# Design review of an antibody Fv against a bacterial ABM domain-containing protein

Target, a bacterial ABM domain-containing protein: MLVVNRFRVPLEEGETFRAELETAHVALAACVGYVDGEIGRNVDEPGLWVLTTRWENVGSYRRALSSYDVKLRAVMVLSRAIEEPSAYEPAGPGTTLNIESTRSLG

Starting Fv, numbered sequentially along each chain: VH: QVQLVQSGAEVKKPGASVKVSCKAFGYTFTDYGIHWVRQAPGQGLEWVGWIIPENGFSRYAQKFQGRVTMTRDTSISTAYMELSRLRSDDTAVYYCARNMKDEFDILESWGQGTMVTVSS VL: DIQMTQSPSSVSASVGDRVTIACQASQYISKFLNWYQQRPGKAPQLLIYKATTLHSGVPSRFSGSGSGTDFTLTINSLQPEDFATYYCQQGFTWDPTFGGGTKLEIK

Here is the predicted structure of the unmutated complex.
């Protein structure tokens, strides 16, 4: 399970945002089912940031979002994400596509 | 013992605002979230929003966006919900509730409720 | 938002009966479903959390089951104090939502 969150941040807020996003990443990384992740900044648009994470399954990701620690430490920054679908099933060679219809985003 | 004590009943006219308080006892106020849930007479439960007292961040149901503000005063362990531009269909009992330890969305402890009546 | 649909909206039953209440989510919520009991004139009380776990002090005649989108609350051998309204609530998304309620009335 791949999760991509993108953020539009004013340049003058970049260092503060970097610290907030790292705190959120640490909270997510402590959750059951977390695999790995990375924070990045777009090379052409330095106000555009990304947090990518990998999870064992969609259930573990969604459970992490409901935990108190993620709510306390991460929700303030994660709620600033660009409003778009963020969760992707793996689709590379040898994978099975399991999602058959459009699902609501919470 | 965990206890949430809410302010008394309010009678308001349409267009006014109301601010309901919820004072917490028996636990560390900043360690838990507070949800607000309302219930119109004879109707079901409706989630209004939540606040994280430690940092003040709040989230509201879409229906209340722009009319509700949730705040807190950590020095007196009190959460507040303010609803503006009241209309008659805002008449309801308003509850505050605290989450279960480590489970933000499980509403373990509830206040007694505050009746808000909006009438001309 | 995730819509939570409860059925039936009301049910009449007698002391000693077995009652089953259904709750359906509009999308996958895993096991992140909670049940509340509200007696007339009282605040709601947590009954069951994470679909199947009884809250402290809840009698064993209450049980919950389900996962994904379909959930059930079962009350075995109804007692007079069980005549109340029951609500399901999803805690899967950032915006919790409640079902419409099921009123359990004495026959």
């Amino acid at each position: 399970m791949l999760v991509v969150n993108r953020f539009r941040v004013p340049l003058e807020e970049g260092e503060t945002f970097r610290a907030e996003l790292e705190t959120a990443h640490v909270a997510l990384a402590a959750c059951v089912g977390y695999v790995d992740g990375e924070i990045g900044r777009n090379v052409d648009e330095p106000g555009l940031w990304v947090l990518t994470t990998r999870w064992e399954n969609v259930g573990s990701y969604r459970r992490a979002l409901s935990s108190y620690d993620v709510k306390l430490r991460a929700v303030m920054v994660l709620s600033r994400a660009i409003e778009e679908p963020s969760a992707y099933e793996p689709a590379g060679p040898g994978t099975t596509l399991n999602i058959e219809s459009t699902r609501s985003l919470g | 013992q965990v206890q949430l004590v809410q302010s008394g009943a309010e009678v308001k006219k349409p267009g006014a605002s109301v601010k309901v308080s919820c004072k917490a006892f028996g636990y560390t106020f900043t360690d838990y979230g507070i949800h607000w849930v309302r219930q119109a007479p004879g109707q079901g439960l409706e989630w209004v929003g939540w606040i994280i007292p430690e940092n003040g961040f709040s989230r509201y149901a879409q229906k209340f966006q722009g009319r509700v503000t949730m705040t807190r005063d950590t020095s007196i362990s009190t959460a507040y919900m303010e609803l503006s531009r009241l209309r008659s269909d805002d008449t309801a009992v308003y509850y505050c509730a605290r989450n279960m330890k480590d489970e933000f969305d499980i509403l373990e402890s509830w206040g007694q409720g505050t009746m808000v009546t909006v009438s001309s | 938002d995730i819509q939570m649909t409860q059925s039936p909206s009301s049910v009449s039953a007698s002391v000693g009966d077995r009652v089953t209440i259904a709750c359906q989510a509009s999308q996958y919520i895993s096991k992140f479903l909670n049940w509340y009991q509200q007696r007339p004139g009282k605040a709601p009380q947590l009954l069951i959390y994470k679909a199947t776990t009884l809250h402290s002090g809840v009698p064993s005649r209450f049980s919950g089951s389900g996962s994904g989108t379909d959930f059930t609350l079962t009350i075995n051998s109804l007692q007079p104090e069980d005549f109340a309204t029951y609500y399901c609530q999803q805690g899967f998304t950032w915006d919790p939502t409640f079902g419409g309620g099921t009123k359990l009335e004495i026959k």

All structures and outcomes here were computed, and none was confirmed by experiment.

## Round 1: heavy-chain Thr30→Tyr, Ile52→Arg and Phe104→Trp

The binder with these changes was predicted to be a far weaker hit than the starting design, which remained the baseline. Originally, Thr30 in CDR-H1 grazed target Tyr68, Ile52 in CDR-H2 lay against target Lys71, and Phe104 in CDR-H3 met both. Crowding, or a positive charge beside the lysine, may have hurt, but the variant could not be placed reliably enough to tell.

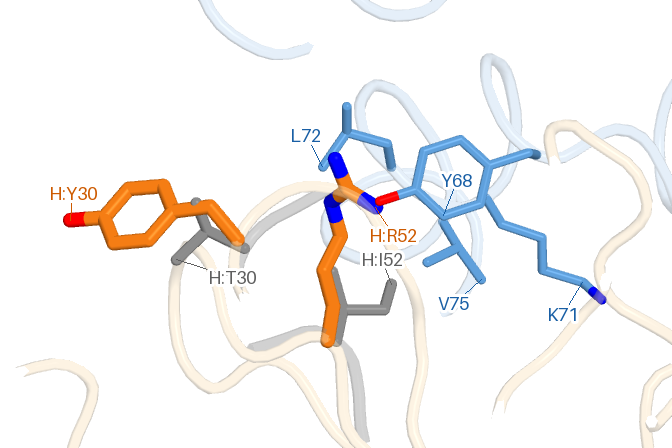
Heavy-chain Ile52→Arg and Thr30→Tyr overlaid on the earlier pose near target Tyr68 and Lys71, with old side chains gray, new ones orange and target residues blue. These views use one predicted model apiece and draw its polar contacts as dashes; some don't hold up in repeat predictions, and the text doesn't count them.

## Round 2: light-chain Phe92→Gly and Thr93→Gly

The double-glycine variant far outperformed the baseline in predicted binding and replaced it. In CDR-L3, Phe92 had rested against target Arg62, whereas Gly92 hydrogen-bonded to it through the backbone. Position 93 made only glancing contacts before and after.

Light-chain Gln27 and Tyr28 also gained hydrogen bonds to that arginine, and heavy-chain Asp102 formed a backbone-to-backbone bond with target Tyr68. Removing the two side chains probably let the loops settle closer.

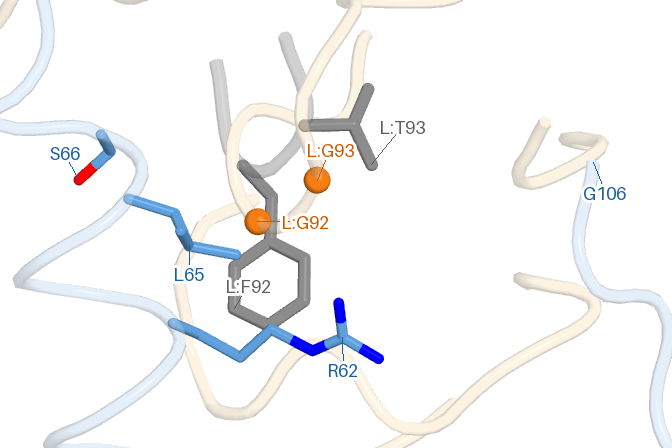
Light-chain Phe92→Gly and Thr93→Gly beside target Arg62, Leu65 and Ser66.

## Round 3: heavy-chain Glu103→Leu, light-chain Ser30→Asp and Phe32→Leu

Once these changes were made, the binder was expected to grip more tightly than the baseline, and all three were kept. In CDR-L1, Ser30 had only brushed target Gly59, while Asp30 packed against it and formed a salt bridge with target Arg63. Light-chain Leu32 retained the phenylalanine's contacts with target Arg62 and Arg63, though not Gly59. Heavy-chain position 103 went from a salt bridge with target Arg63 to a faint contact with Ser66.

Light-chain Lys50 also no longer sat near target Arg63, so better charge matching plausibly contributed.

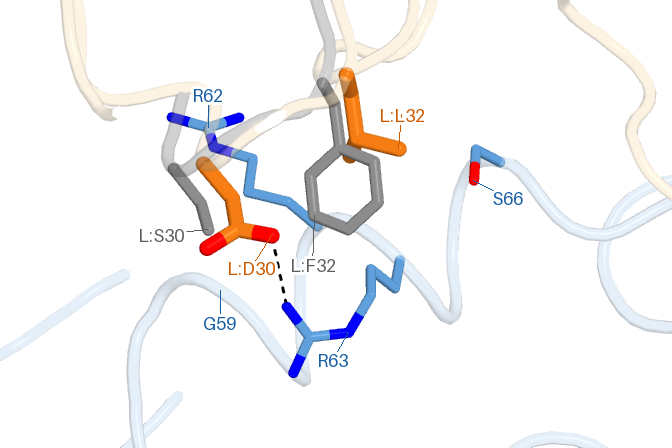
Light-chain Phe32→Leu and Ser30→Asp beside target Gly59, Arg62 and Arg63.

## Round 4: heavy-chain Leu103→Glu, light-chain Lys31→Asp

The binder with these two acids was modelled as a hit comparable to the baseline, and neither was kept. Light-chain Asp31 formed a salt bridge with target Arg63 where the lysine had lacked a steady partner, and heavy-chain position 103 still skimmed target Ser66. With light-chain Asp30 already paired to that arginine, another acid may have been redundant.

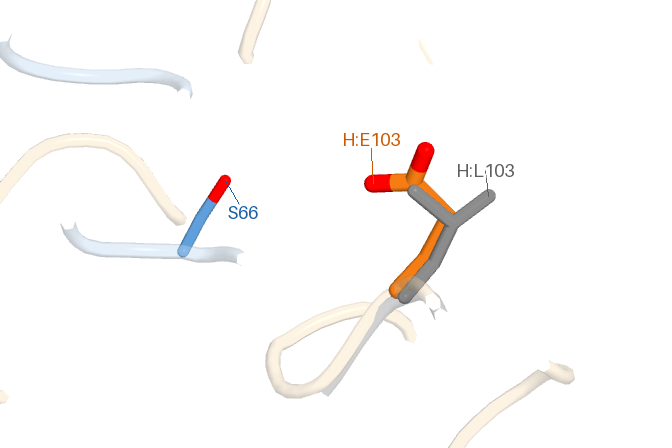
Heavy-chain Leu103→Glu beside target Ser66.

## Round 5: heavy-chain Ile52→Leu and Glu54→Asp, light-chain Gly92→Leu

This variant's computed binding underperformed the baseline. Heavy-chain Ile52 had touched target Tyr68, Lys71 and Leu72, but leucine reached only Tyr68; either acid at position 54 met target Leu72. Light-chain Leu92 replaced the backbone bond to target Arg62 with packing, and light-chain Gln27 lost its bond too. A new salt bridge from light-chain Asp30 to that arginine apparently did not compensate.

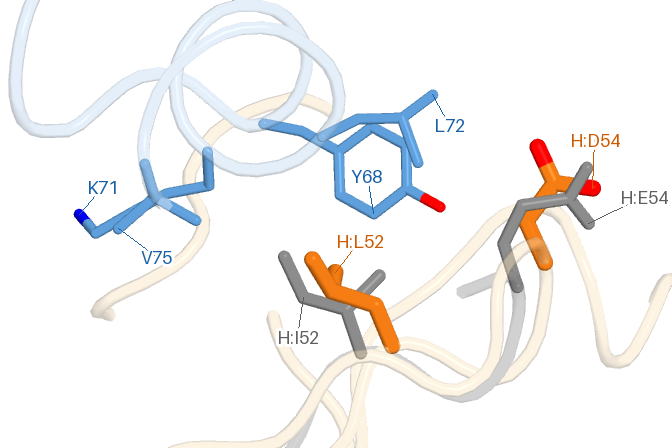
Heavy-chain Ile52→Leu and Glu54→Asp beside target Tyr68, Lys71 and Leu72.

## Round 6: heavy-chain Thr30→Val and Phe57→Val

With both valines in place, the predicted grip was looser than the baseline's. Position 30 kept its backbone bond to target Tyr68, and position 57 in CDR-H2 still met target Met76, so the local contacts did not explain the decline. Elsewhere, heavy-chain Asp102 lost its backbone bond with target Tyr68, although other hydrogen bonds appeared.

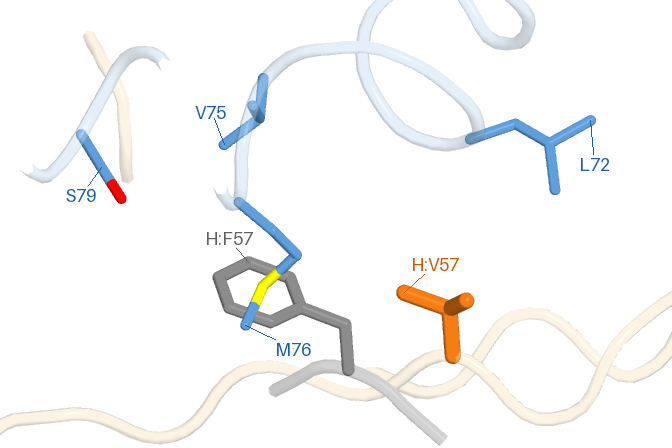
Heavy-chain Phe57→Val beside target Val75 and Met76.

## Round 7: heavy-chain Tyr32→Ile, Asn99→Asp and Phe104→Trp

The binder with this trio was predicted to be a far weaker hit than the baseline. Positions 32 in CDR-H1 and 99 in CDR-H3 lost their slight contacts with target Tyr68. Trp104 preserved the phenylalanine's backbone bond with target Ser66 and its packing against Tyr68 and Lys71. However, heavy-chain Trp50 and Ile52 came away from that lysine and heavy-chain Thr30 lost its bond to the tyrosine, suggesting a wider shift in fit.

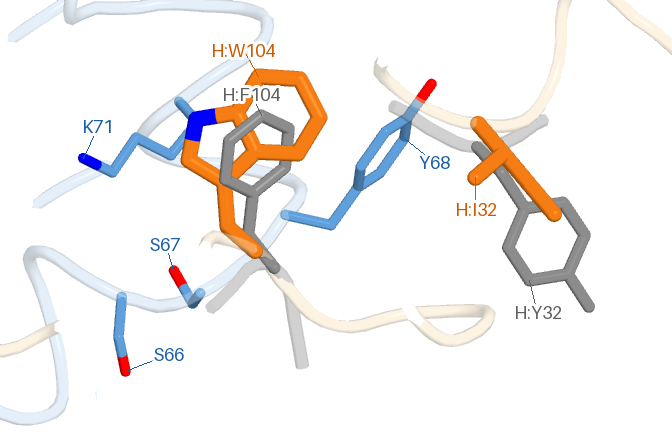
Heavy-chain Phe104→Trp and Tyr32→Ile beside target Ser66, Tyr68 and Lys71.

## Round 8: heavy-chain Gly33→Trp and Asp102→Tyr

This variant's modelled binding fell far below the baseline. In CDR-H1, Trp33 pressed against target Tyr68 and Lys71, where glycine had hardly reached the tyrosine. In CDR-H3, Tyr102 lost the aspartate's backbone bond with target Tyr68 and found no steady replacement. Heavy-chain Trp50 and Ile52 again left target Lys71, so the added bulk may have displaced useful contacts.

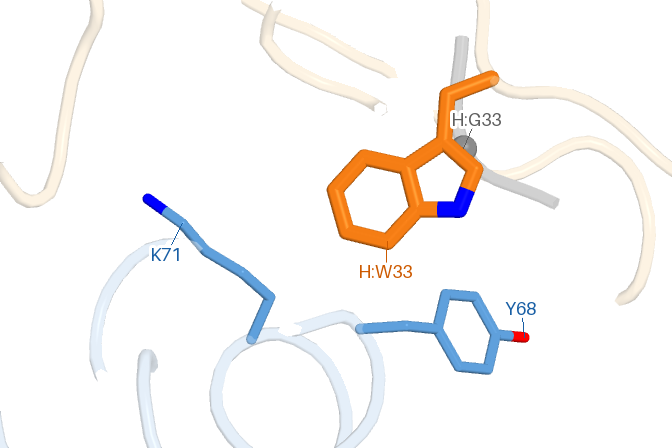
Heavy-chain Gly33→Trp beside target Tyr68 and Lys71.

## Round 9: heavy-chain Trp50→Tyr and Phe57→Trp

After these aromatic swaps, the binder was expected to grip about as tightly as the baseline, which stood. Tyr50 only brushed target Lys71 and Val75, which tryptophan had packed against, while Trp57 added target Val75 to the existing Met76 contact. Loss and gain within CDR-H2 may have cancelled.

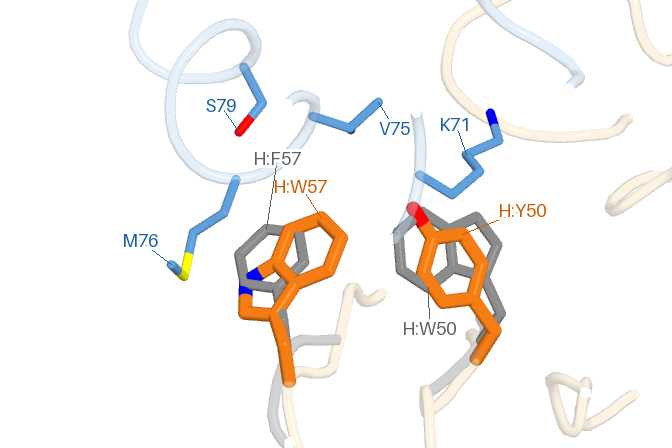
Heavy-chain Phe57→Trp and Trp50→Tyr beside target Lys71, Val75 and Met76.

## Round 10: heavy-chain Tyr32→Trp and Leu103→Ser, light-chain Gly92→Gln

The binder with these changes was a weaker predicted hit than the baseline. The two heavy-chain positions stayed in marginal contact with target Tyr68 and Ser66, respectively. Light-chain Gln92 packed against and hydrogen-bonded to target Arg62, replacing glycine's backbone bond. The cost may have come from two bonds lost elsewhere: light-chain Gln27 to target Arg62, and heavy-chain Asp102 to target Tyr68.

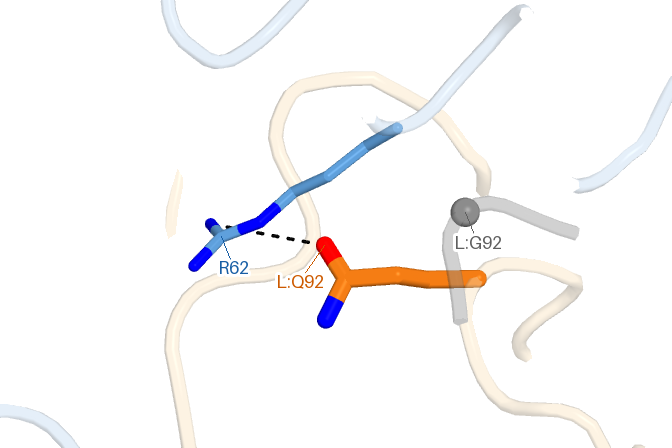
Light-chain Gly92→Gln beside target Arg62.

## Round 11: heavy-chain Phe57→Asn and Glu108→Asp

This variant's computed binding paralleled the baseline, and it was not adopted. Asn57 still met target Met76, and neither acid at position 108 in CDR-H3 had a steady contact. Heavy-chain Arg59 gained contacts with target Met76 and Ser79, perhaps offsetting the packing lost by heavy-chain Trp50.

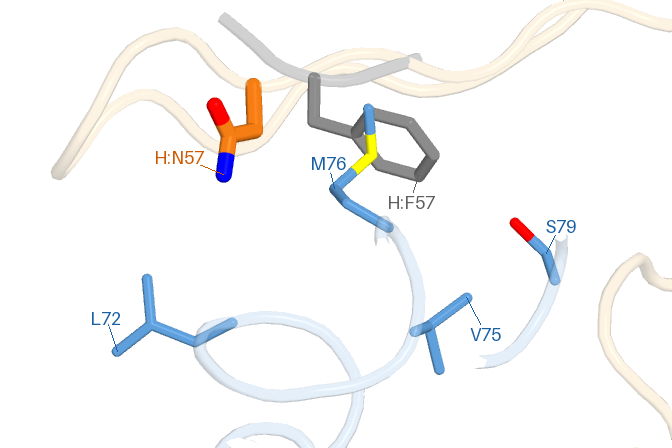
Heavy-chain Phe57→Asn beside target Val75, Met76 and Ser79.

## Round 12: heavy-chain Leu103→Glu, light-chain Trp94→Leu

Once this pair was introduced, the binder was predicted to grip more tightly and became the baseline. In CDR-L3, Trp94 had touched target Leu65, Val75 and Leu78, while leucine kept only Val75. New hydrogen bonds joined the light-chain Gly93 backbone to target Lys71 and heavy-chain Arg59 to target Ser79.

Heavy-chain position 103 still only skimmed target Ser66. The smaller residue at light-chain position 94 may have allowed better seating, though it was never tested alone.

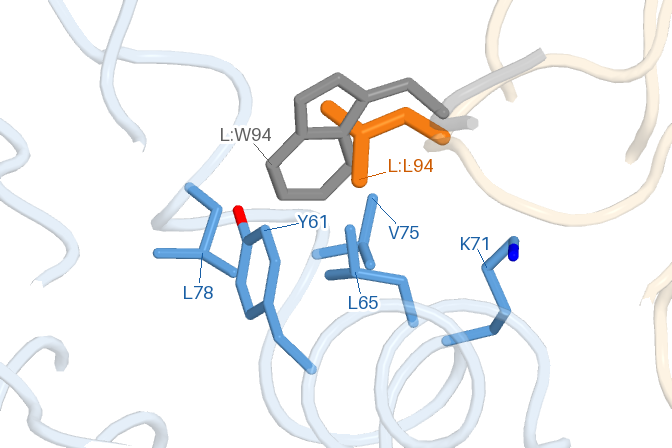
Light-chain Trp94→Leu beside target Leu65, Lys71, Val75 and Leu78.

## Round 13: heavy-chain Asn99→Ile and Asp102→Asn, light-chain Ile29→Trp

The binder with these changes was modelled as a weaker hit than the baseline. Heavy-chain Ile99 and light-chain Trp29 turned slight contacts into packing against target Tyr68 and Arg62, respectively, and heavy-chain Asn102 kept the backbone bond with that tyrosine. The extra packing seemingly did not repay two lost hydrogen bonds, from heavy-chain Asn55 to target Leu72 and light-chain Gly92 to target Arg62.

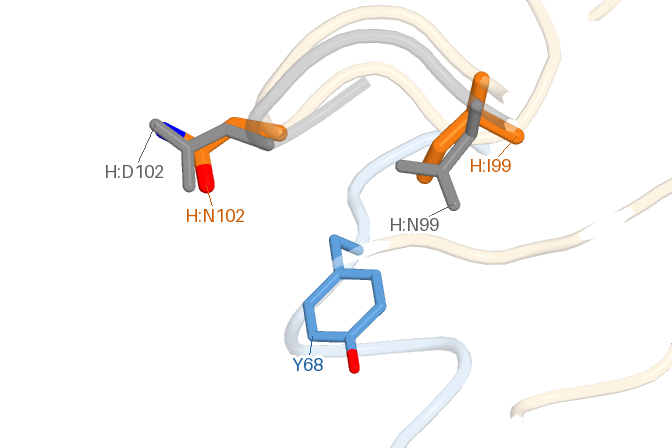
Heavy-chain Asp102→Asn and Asn99→Ile beside target Tyr68.

## Round 14: heavy-chain Glu103→Pro, light-chain Gly91→Ala and Leu94→Asp

This variant's predicted binding underperformed the baseline by a wide margin. Light-chain Asp94 gave up leucine's contact with target Val75, a nonpolar partner ill suited to a charge, and merely grazed Arg62. Light-chain position 91 and heavy-chain position 103 remained peripheral, though proline may have strained CDR-H3. The backbone bonds from heavy-chain Asp102 to target Tyr68 and light-chain Gly93 to target Lys71 both disappeared.

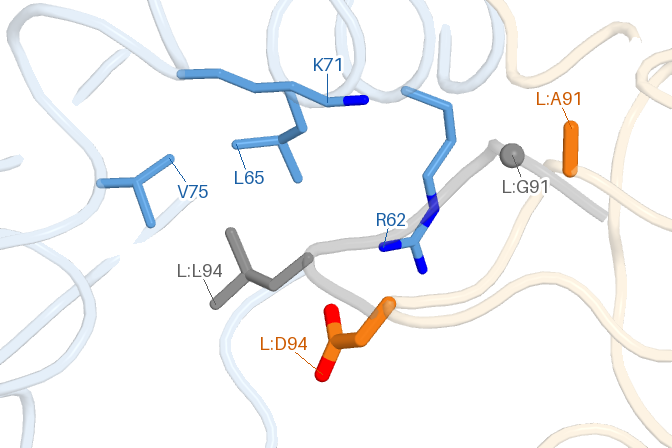
Light-chain Leu94→Asp and Gly91→Ala beside target Arg62, Lys71 and Val75.

## Round 15: heavy-chain Phe57→His, light-chain Gly93→Val

With these changes made, the expected grip was looser than the baseline's. Heavy-chain His57 held target Met76 but lost Val75. Light-chain Val93 lacked glycine's backbone bond to target Lys71, possibly because a branched residue disfavored the necessary loop shape.

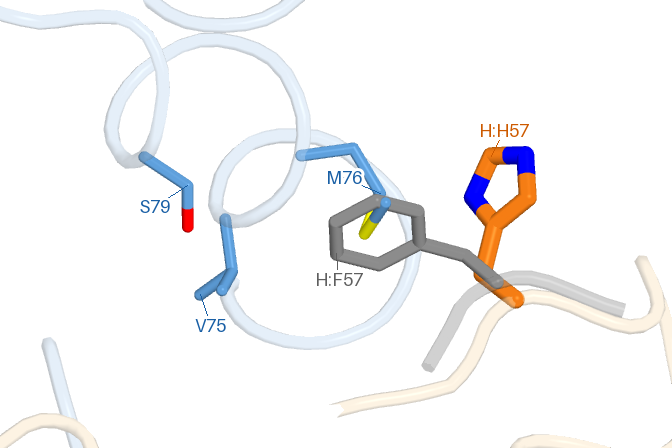
Heavy-chain Phe57→His beside target Val75 and Met76.

## Round 16: heavy-chain Asn55→Trp and Arg59→Ser

The binder with this CDR-H2 pair was computed to be a weaker hit than the baseline. Trp55 still lay against target Leu72 but lost asparagine's hydrogen bond to its backbone. Ser59 lost arginine's bond to target Ser79 and only brushed Val75. Either missing polar link could have mattered.

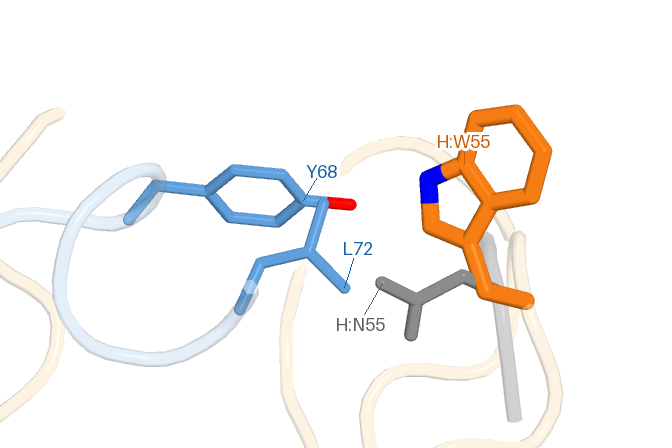
Heavy-chain Asn55→Trp beside target Tyr68 and Leu72, with the old binder overlaid on the new pose.

## Round 17: heavy-chain Phe57→Leu, light-chain Gly92→Ala

This variant's modelled binding trailed the baseline. Heavy-chain Leu57 kept target Met76 and exchanged Val75 for Leu72. Light-chain Ala92 packed against target Arg62 in place of the backbone bond, suggesting that even a methyl group interfered there, although the two changes were not separated.

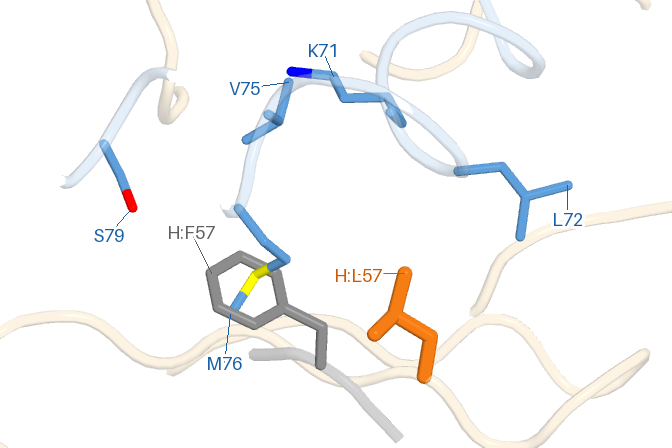
Heavy-chain Phe57→Leu beside target Leu72, Val75 and Met76.

## Round 18: heavy-chain Asp105→Gln, light-chain Asp30→Ser and Gly93→Phe

After these changes, the binder was predicted to grip far more loosely than the baseline. Heavy-chain Asp105 in CDR-H3 and light-chain Asp30 had formed salt bridges with target Lys71 and Arg63, respectively, and the light-chain Gly93 backbone had bonded to that lysine. No trustworthy arrangement emerged for the variant, so lost charge pairing and crowding remained only plausible causes.

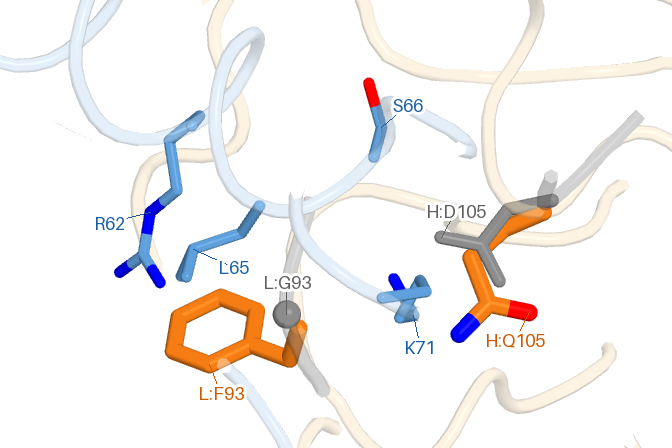
Light-chain Gly93→Phe and heavy-chain Asp105→Gln overlaid on the earlier pose near target Arg62 and Lys71.

## The best design and what the target favored

The round 12 design was the best overall, with far better predicted binding than the start. It carried light-chain Ser30→Asp, Phe32→Leu, Phe92→Gly, Thr93→Gly and Trp94→Leu, while heavy-chain position 103 had returned to glutamate.

Final Fv: VH: QVQLVQSGAEVKKPGASVKVSCKAFGYTFTDYGIHWVRQAPGQGLEWVGWIIPENGFSRYAQKFQGRVTMTRDTSISTAYMELSRLRSDDTAVYYCARNMKDEFDILESWGQGTMVTVSS VL: DIQMTQSPSSVSASVGDRVTIACQASQYIDKLLNWYQQRPGKAPQLLIYKATTLHSGVPSRFSGSGSGTDFTLTINSLQPEDFATYYCQQGGGLDPTFGGGTKLEIK

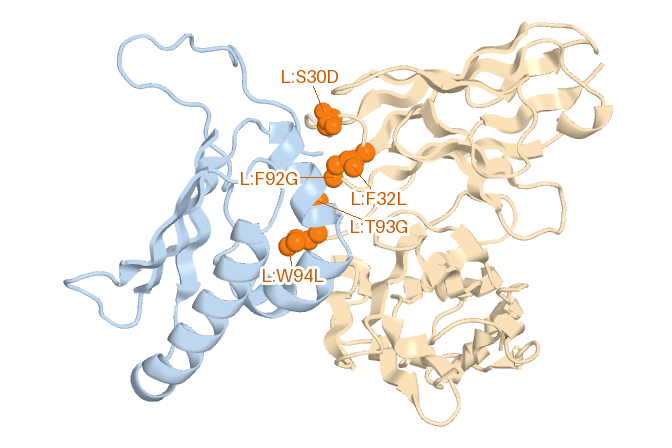
The final complex, with the target pale blue, the binder pale orange and side chains that differ from the start as orange spheres.

Around target Arg62, Arg63 and Lys71, the predictions favored well-placed acids and accessible backbone. Light-chain Asp30 and heavy-chain Asp105 supplied salt bridges, light-chain Gly92 and Gly93 supplied backbone bonds, and light-chain Gln27 and Tyr28 added bonds to target Arg62. Leucines at light-chain positions 32 and 94 sufficed for packing.

From target Ser66 to Ser79, the favored design combined nonpolar packing by heavy-chain Trp50, Ile52, Phe57 and Phe104 with hydrogen bonds from heavy-chain Asn55, Arg59 and the backbone at positions 30, 102 and 104. Heavy-chain position 57 allowed tryptophan or asparagine in some combinations, and position 103 allowed leucine or glutamate.

The predictions argued against side chains at light-chain positions 92 and 93, an acid at light-chain position 94, tryptophan at heavy-chain positions 33 or 104, and removing the salt-bridging aspartates. Each warning came from combined changes, but added packing repeatedly failed to improve predicted binding when existing hydrogen bonds were lost.